The target is a protein annotated as a Fis family transcriptional regulator from a Deltaproteobacteria bacterium, and the sequence used may be a single domain of it. The site considered here combines β-strands with neighbouring helices and loops, and it mixes aromatic, small polar and acidic side chains.

Target sequence: MGHRSFACALIVVAACGTDPSGPGGGDDDDNPGAGEPAELMGITGAHNAVRADVDVEGMTWNTALAALATGFIADCAFEHSSSNERMGVAGFDYIGENLFSSGGFQPTGAQVTDAWASEKADYDYDSNSCNGVCGHYTQIVWRDSTDLGCAVKECNGGYIVSCEYGPGGNFNGQRPY

The starting design was a 63-residue minibinder: MKVKDLKKGDEITLNLPGSKETYTLLELKEEKDDDDDPQYLAIVKDSSGDEVAILFRPEQLVN

In silico complex, binder last:
Amino acid sequence: MGHRSFACALIVVAACGTDPSGPGGGDDDDNPGAGEPAELMGITGAHNAVRADVDVEGMTWNTALAALATGFIADCAFEHSSSNERMGVAGFDYIGENLFSSGGFQPTGAQVTDAWASEKADYDYDSNSCNGVCGHYTQIVWRDSTDLGCAVKECNGGYIVSCEYGPGGNFNGQRPY
Amino acid sequence: MKVKDLKKGDEITLNLPGSKETYTLLELKEEKDDDDDPQYLAIVKDSSGDEVAILFRPEQLVN
């Protein structure tokens, strides 16, 4: 076989010896959710939308946290990992955790995030108190959490989702932001 | 028993192969999904006392 290399003539715009670079080239800012599994595509962005609503800086997907989440739900146990399993791992002193399950349908990353974030309606920021349960929401908006990683597993027609947060939040007596 | 009939303090068993534990209902919220169809968000306590979220369809049976 023949080897042919053709340069396409995109080069010549002008009669001119000017720089052919377009504006905006070389912008590689970020997909903060790069590495998400297809089943949870958009879950980082959904978290970051909730955080942006309260002026908290967004988080970035973390594959080590996702690997922890995968391991924690591998046997279809719908229970939190122990605090000891979440201390001093994946580069964090403490890792927070949110759990979700659905039966009979596969959740999207947006659905999972929205379910947890709906607890905002019960959270009173001024008193840092909750009428019911708010810990999933307060972890999502925890200002000092910088990274998340999540996993999903189908379990006998239902689904379990775990998200791990580094550094973990929800310290007693502290506001999330 | 239908999810809508659950009360705070009720025990729920899920058909998950890796877990046979019961969960205690802390809060049940009726919500709507993106298609305006009803769904139920249950916040429950696992056997360790930790909180988890479960999203149910309205017709779903538990226990």

All structures and changes in binding described here were computed by a predictive model, and none was measured. Each mutant was made from the running best, initially the starting design, for which the model found no reliable placement on the target.

## Mutant 1: N15L and L55Q

Combining N15L in a binder loop with L55Q in its fourth strand made predicted affinity fall. One position became more hydrophobic and the other more polar, but neither design docked convincingly, so contacts could not explain the loss.

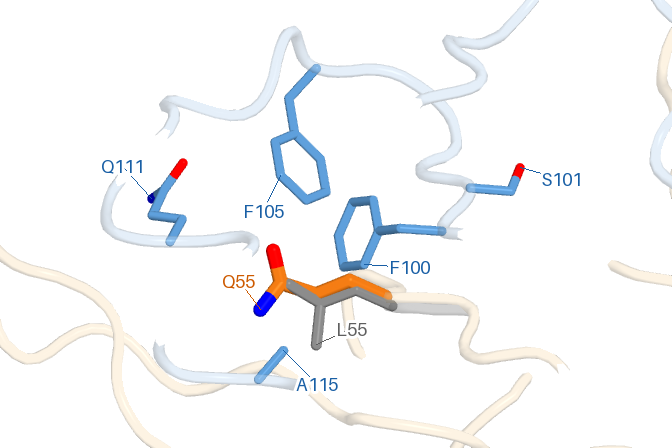
Binder edit L55Q is shown with the old side chain in gray, the new one in orange, and target residues F100, S101, F105, Q111 and A115 in blue. Throughout, dashed lines are the polar contacts of just the one model drawn; the text follows the consensus of the predictions, so the two can differ.

## Mutant 2: G18I

G18I came out behind the starting design in the prediction. A branched side chain in place of glycine may have restricted the shapes open to this binder loop, although the placement remained too uncertain to tell.

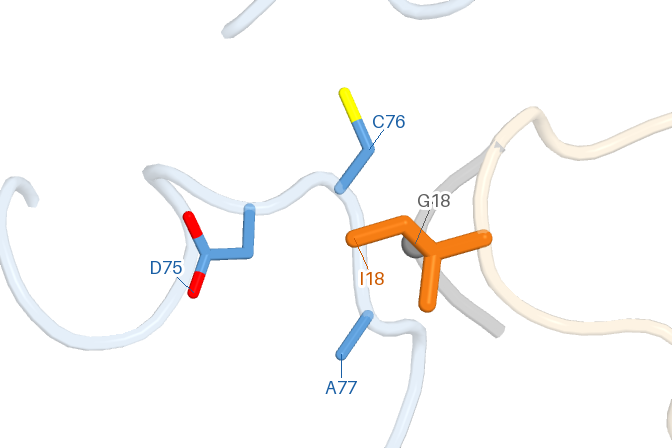
Binder edit G18I is shown with target residues D75, C76 and A77.

## Mutant 3: L55H

With L55H alone, predicted affinity fell. There was still no dependable pose to interpret, but the result suggested that this fourth-strand position suited leucine better than a polar ring.

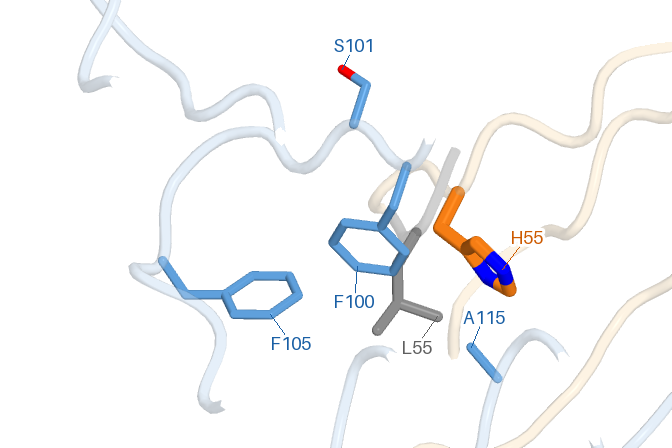
Binder edit L55H appears beside target residues F100, S101, F105 and A115.

## Mutant 4: A53E and L55T

The pair A53E and L55T finished behind in the prediction. Both edits made the binder's fourth strand more polar, and with the docking unresolved, neither could be singled out. The starting design remained the running best.

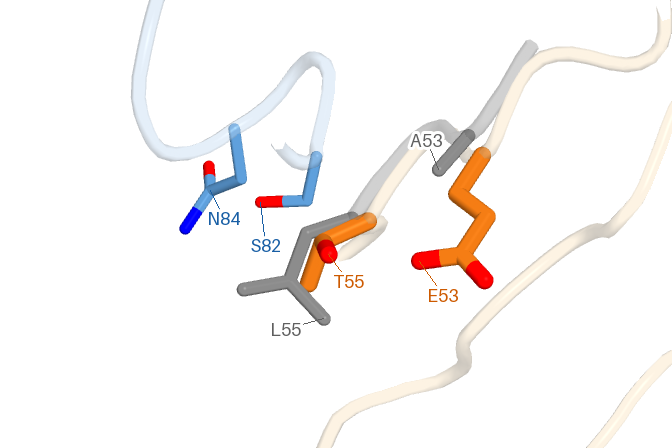
Edits A53E and L55T are shown with target residues S82 and N84, with the old binder laid onto the new pose.

## Mutant 5: D46E and D50E

D46E and D50E together raised predicted affinity, and a credible pose emerged. Binder E46, in the third strand, lay against target E79 and H80 and hydrogen-bonded to the H80 backbone. Binder E50, in the fourth strand, also rested on that histidine. Glutamate keeps the charge of aspartate but is one methylene longer, so extra reach toward this target loop may have helped at either position. Both edits were carried forward.

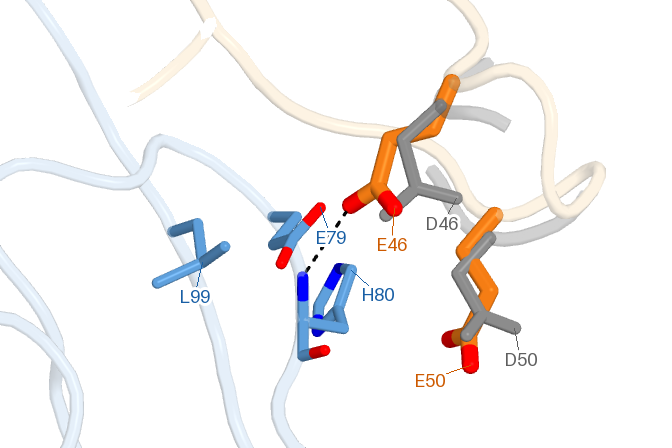
Binder edits D46E and D50E are shown with target residues E79, H80 and L99.

## Mutant 6: Q39M

Q39M came out far ahead in the prediction and joined the running best. In the binder's third strand, glutamine had only grazed target Q111, whereas methionine settled against target F105. A flexible, nonpolar side chain fits well against an aromatic ring, which probably contributed to the gain. Elsewhere, binder E31 lost a hydrogen bond to target S118, and binder D34 no longer sat near the similarly charged target D114.

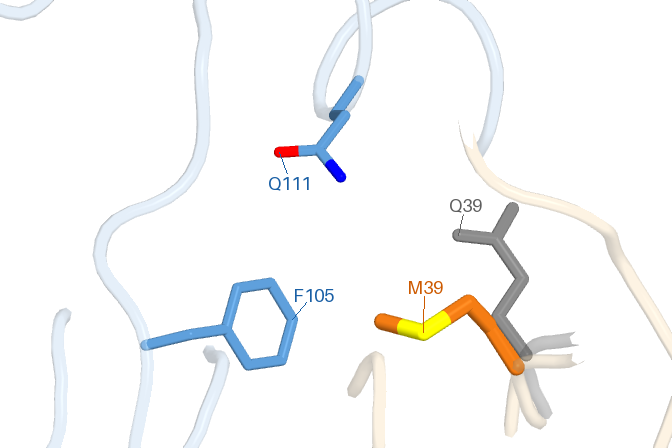
Binder edit Q39M is drawn with target residues F105 and Q111.

## Mutant 7: E50D and A53E

When E50D was paired with A53E, predicted affinity fell steeply and the binder lost its defined pose. Binder E50 had contacted target H80, while A53 had formed backbone hydrogen bonds with target L99 and S101, pairing the binder's fourth strand with a target strand. A larger, charged residue may have disrupted that pairing, though the shortening at position 50 could also have mattered.

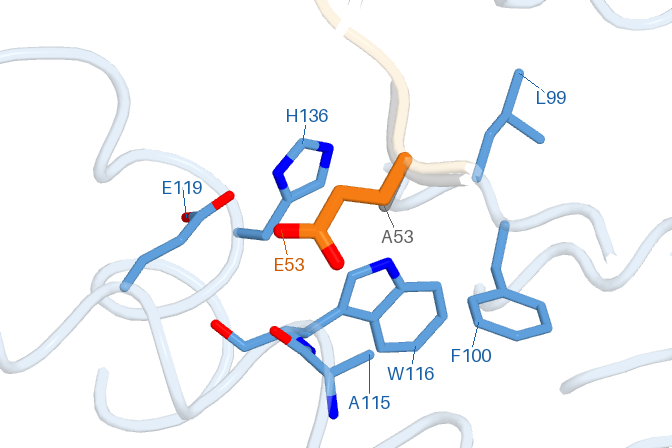
Binder edit A53E is shown among target residues L99, F100, A115, W116, E119 and H136.

## Mutant 8: I43L and Q60A

I43L with Q60A produced a large rise in predicted affinity, and both were kept. In the binder's third strand, leucine retained isoleucine's contact with target V133 and also reached target E119. Binder loop residue Q60 had leaned on target G103, whereas alanine had no consistent partner.

Binder L26 also gained contact with target V133, and binder K29 and E31 formed hydrogen bonds to target S118, the former through the serine's backbone. The binder's sheet seems to have seated itself better, although the two edits' shares could not be separated.

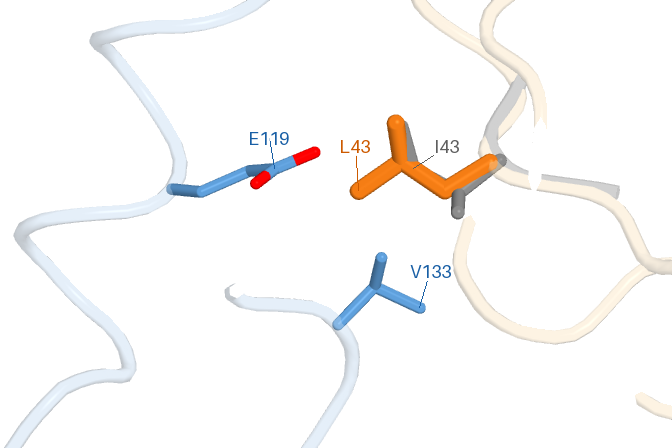
Binder edit I43L appears with target residues E119 and V133.

## Mutant 9: E50T and I54V

The mutant carrying E50T and I54V landed far behind the running best in the prediction. Binder position 50 still touched target H80, and position 54 still touched target F78 and S101, so the partners alone explained little. The smaller side chains may have fitted less snugly, and binder E46 now lay close to the negative charge of target E79.

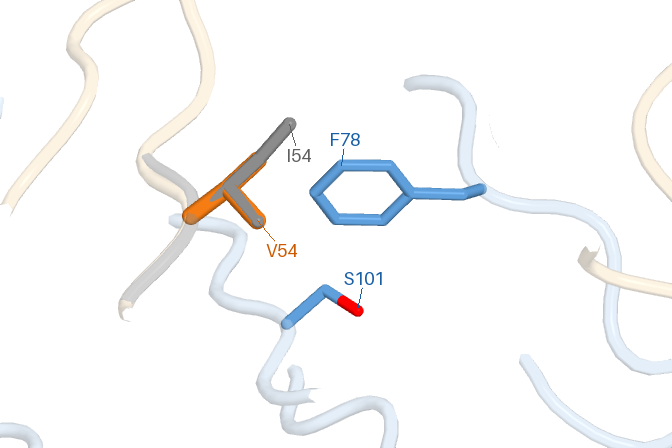
Binder edit I54V is shown with target residues F78 and S101.

## Mutant 10: L43E and R57A

After L43E and R57A, predicted affinity fell. Binder E43 kept leucine's contacts with target E119 and V133, but it placed one carboxylate beside another, a likely source of repulsion. Binder K29 also lost its hydrogen bond to the backbone of target S118. In the fourth strand, A57 still met target F105, though the loss of arginine's bulk and charge may have added to the cost.

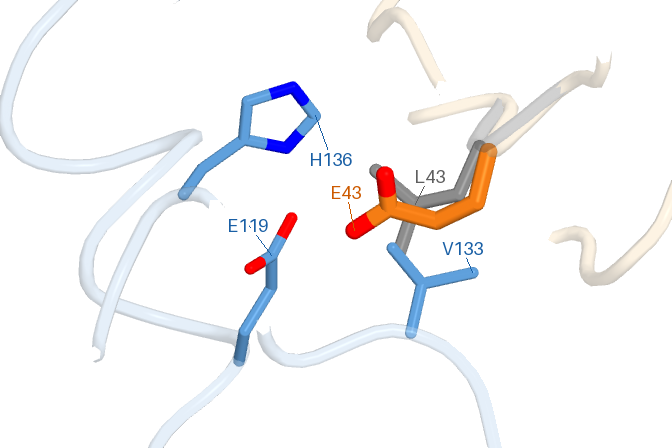
Binder edit L43E is drawn beside target residues E119, V133 and H136.

## Mutant 11: E51N

E51N left predicted affinity essentially unchanged and was not adopted. Like glutamate, asparagine at this fourth-strand position touched target V133 and used its backbone to hydrogen-bond with target H80 and H136. That reliance on the backbone may explain the tolerance. Binder E31 lost its hydrogen bond to target S118 without evident cost.

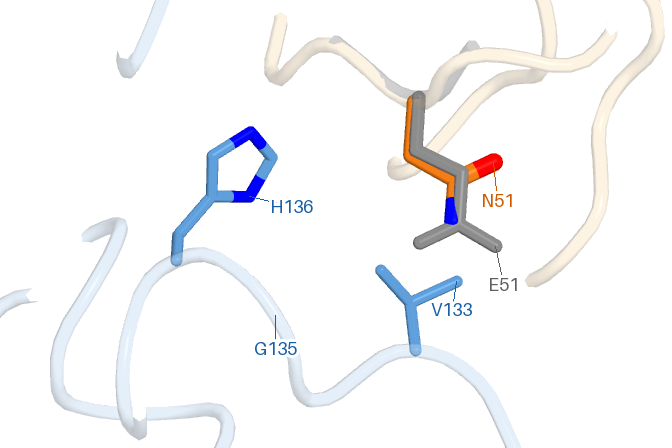
Binder edit E51N is shown with target residues V133, G135 and H136.

## Mutant 12: E51D and R57E

E51D plus R57E sent predicted affinity sharply down. Binder D51 preserved the contacts with target H80, V133 and H136, and E57 stayed against target F105. Reversing arginine's charge made the binder more negative against an acidic target, which offers one possible explanation, and the charges of binder E46 and target E79 also drew close. An effect of the aspartate could not be excluded.

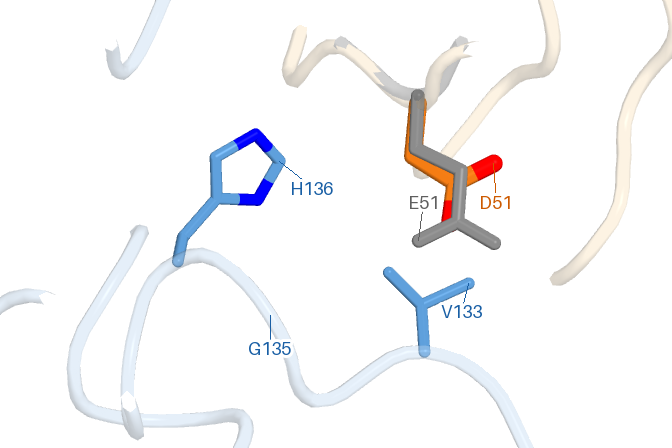
Binder edit E51D appears with target residues V133, G135 and H136.

## Mutant 13: P17V and L55V

Together, P17V and L55V came out far behind in the prediction, with no trustworthy pose. Binder loop residue P17 had nestled against target C76, C155 and N156. Binder L55 had contacted target F100 and F105 while pairing its backbone with target S101. Valine lacks both proline's rigid ring and leucine's reach, so either anchor might have been disturbed.

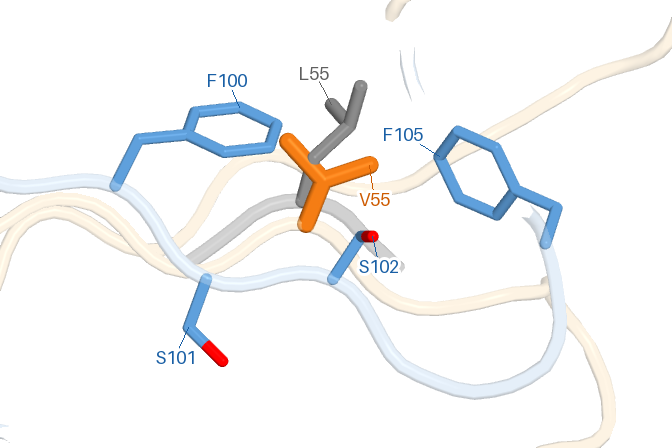
Binder edit L55V is shown with target residues F100, S101, S102 and F105.

## Mutant 14: F56W

F56W finished about level with the running best in the prediction and was not retained. This fourth-strand phenylalanine had only brushed target F105, and tryptophan merely skimmed G103 and F105, so the larger ring probably buried little extra surface. Binder L55 gained a backbone hydrogen bond with target G103, while binder E31 lost its bond to target S118.

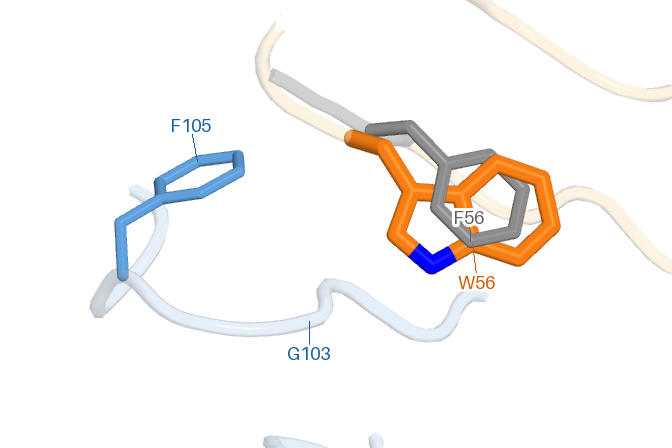
Binder edit F56W is drawn with target residues G103 and F105.

## Mutant 15: V52A and L55Y

With V52A and L55Y in the fourth strand, predicted affinity fell a long way. Binder V52 had spanned target F78 and L99, but alanine reached only F78. Tyrosine kept leucine's contacts with target F100, S101 and F105. Lost hydrophobic packing at 52 or awkward bulk at 55 could account for the fall, which came despite a new hydrogen bond from binder E46 to target H80.

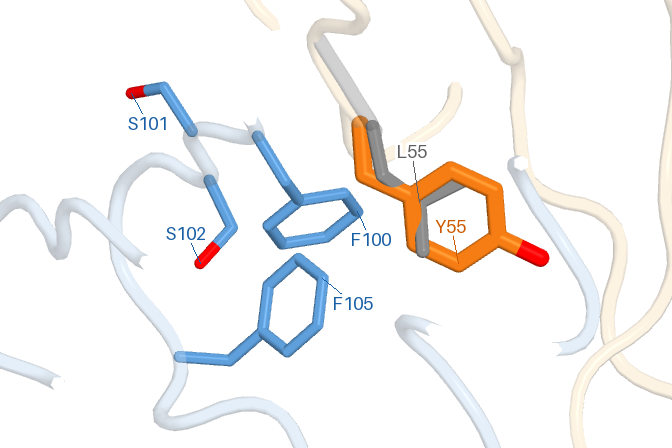
Binder edit L55Y appears beside target residues F100, S101, S102 and F105.

## Mutant 16: Y23F and R57L

Y23F combined with R57L came out behind in the prediction. In the binder's second strand, phenylalanine still lay against target F78 but lacked the hydroxyl that had bonded to its backbone. Binder L57 kept arginine's contact with target F105 and added G104, while binder E31 lost its bond to target S118. The missing hydroxyl and the missing positive charge were both plausible causes.

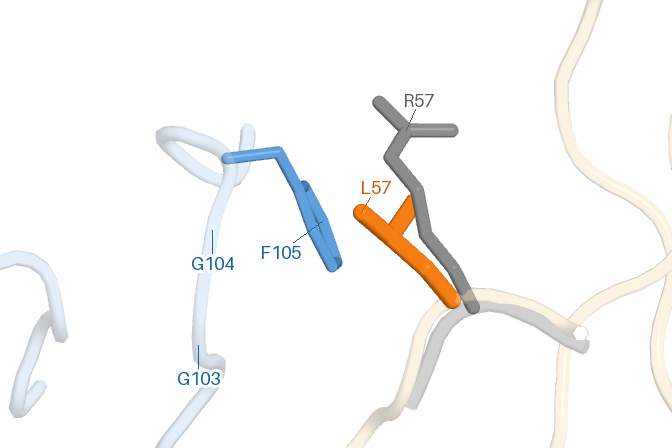
Binder edit R57L is shown with target residues G103, G104 and F105.

## Mutant 17: E31M and P58A

On introducing E31M and P58A, predicted affinity rose, and this mutant became the running best. In the binder's second strand, position 31 exchanged its hydrogen bond to target S118 for packing against the helical target residues D114 and A115. Binder K29 also gave up its hydrogen bonding to S118. An uncharged methionine may suit this acidic helix better than glutamate. Binder loop position 58 had no lasting target contact before or after, but an indirect effect remained possible.

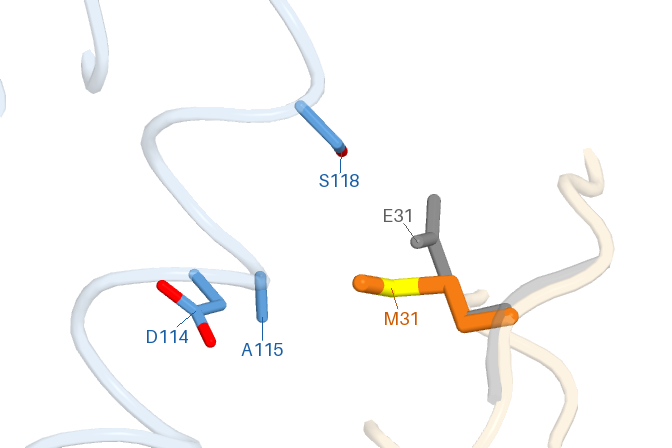
Binder edit E31M is drawn with target residues D114, A115 and S118.

## Mutant 18: N15D and F56Y

N15D and F56Y made no appreciable difference to predicted affinity and were not kept. Binder loop residue N15 had hydrogen-bonded to target N156, whereas aspartate made only glancing contact with target C155 and N156. Binder Y56, like phenylalanine, hardly reached target F105. Both positions appeared peripheral, unless opposing effects cancelled.

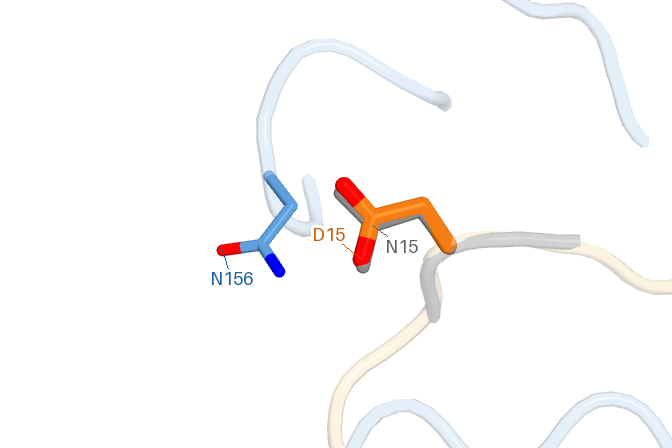
Binder edit N15D is shown with target residue N156.

## The final design and its lessons

Mutant 17 was the overall best, far ahead of the start in the prediction. It carried E31M, Q39M, I43L, D46E, D50E, P58A and Q60A.

Final sequence: MKVKDLKKGDEITLNLPGSKETYTLLELKEMKDDDDDPMYLALVKESSGEEVAILFRAEALVN

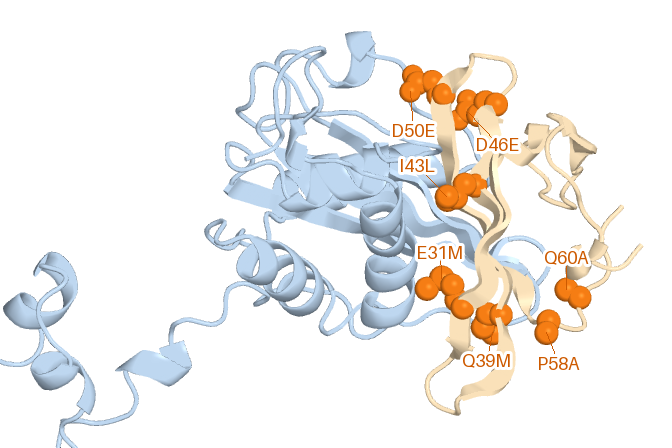
The whole final complex is shown with the target in pale blue, the binder in pale orange, and side chains that differ from the start as orange spheres.

The predictions favored a binder whose fourth strand paired with the target, with the backbones of binder A53 and L55 engaging the strand that carries target L99 and S101. Along this stretch they favored a small alanine at 53 and the aliphatic side chains V52, I54 and L55. Binder V52 and I54 joined L14, L16 and Y23 around target F78, while binder P17 and G18 met target C76. Every mutant that replaced L55 fell behind, though most carried a second edit.

Around that core, the clearest single predicted gain came from methionine at binder position 39, against target F105. Evidence from paired edits also favored leucine at 43 near target V133, methionine at 31 against the target helix, and the reach of glutamate at 46 and 50 beside target H80. Binder position 51 tolerated asparagine, and 56 tolerated other aromatic rings.

The changes to avoid, as far as predictions on mostly paired edits could show, were shrinking the fourth strand's hydrophobic side chains, making position 55 polar, placing glutamate at 43 or 53, and giving up the binder's P17, G18, Y23 or R57.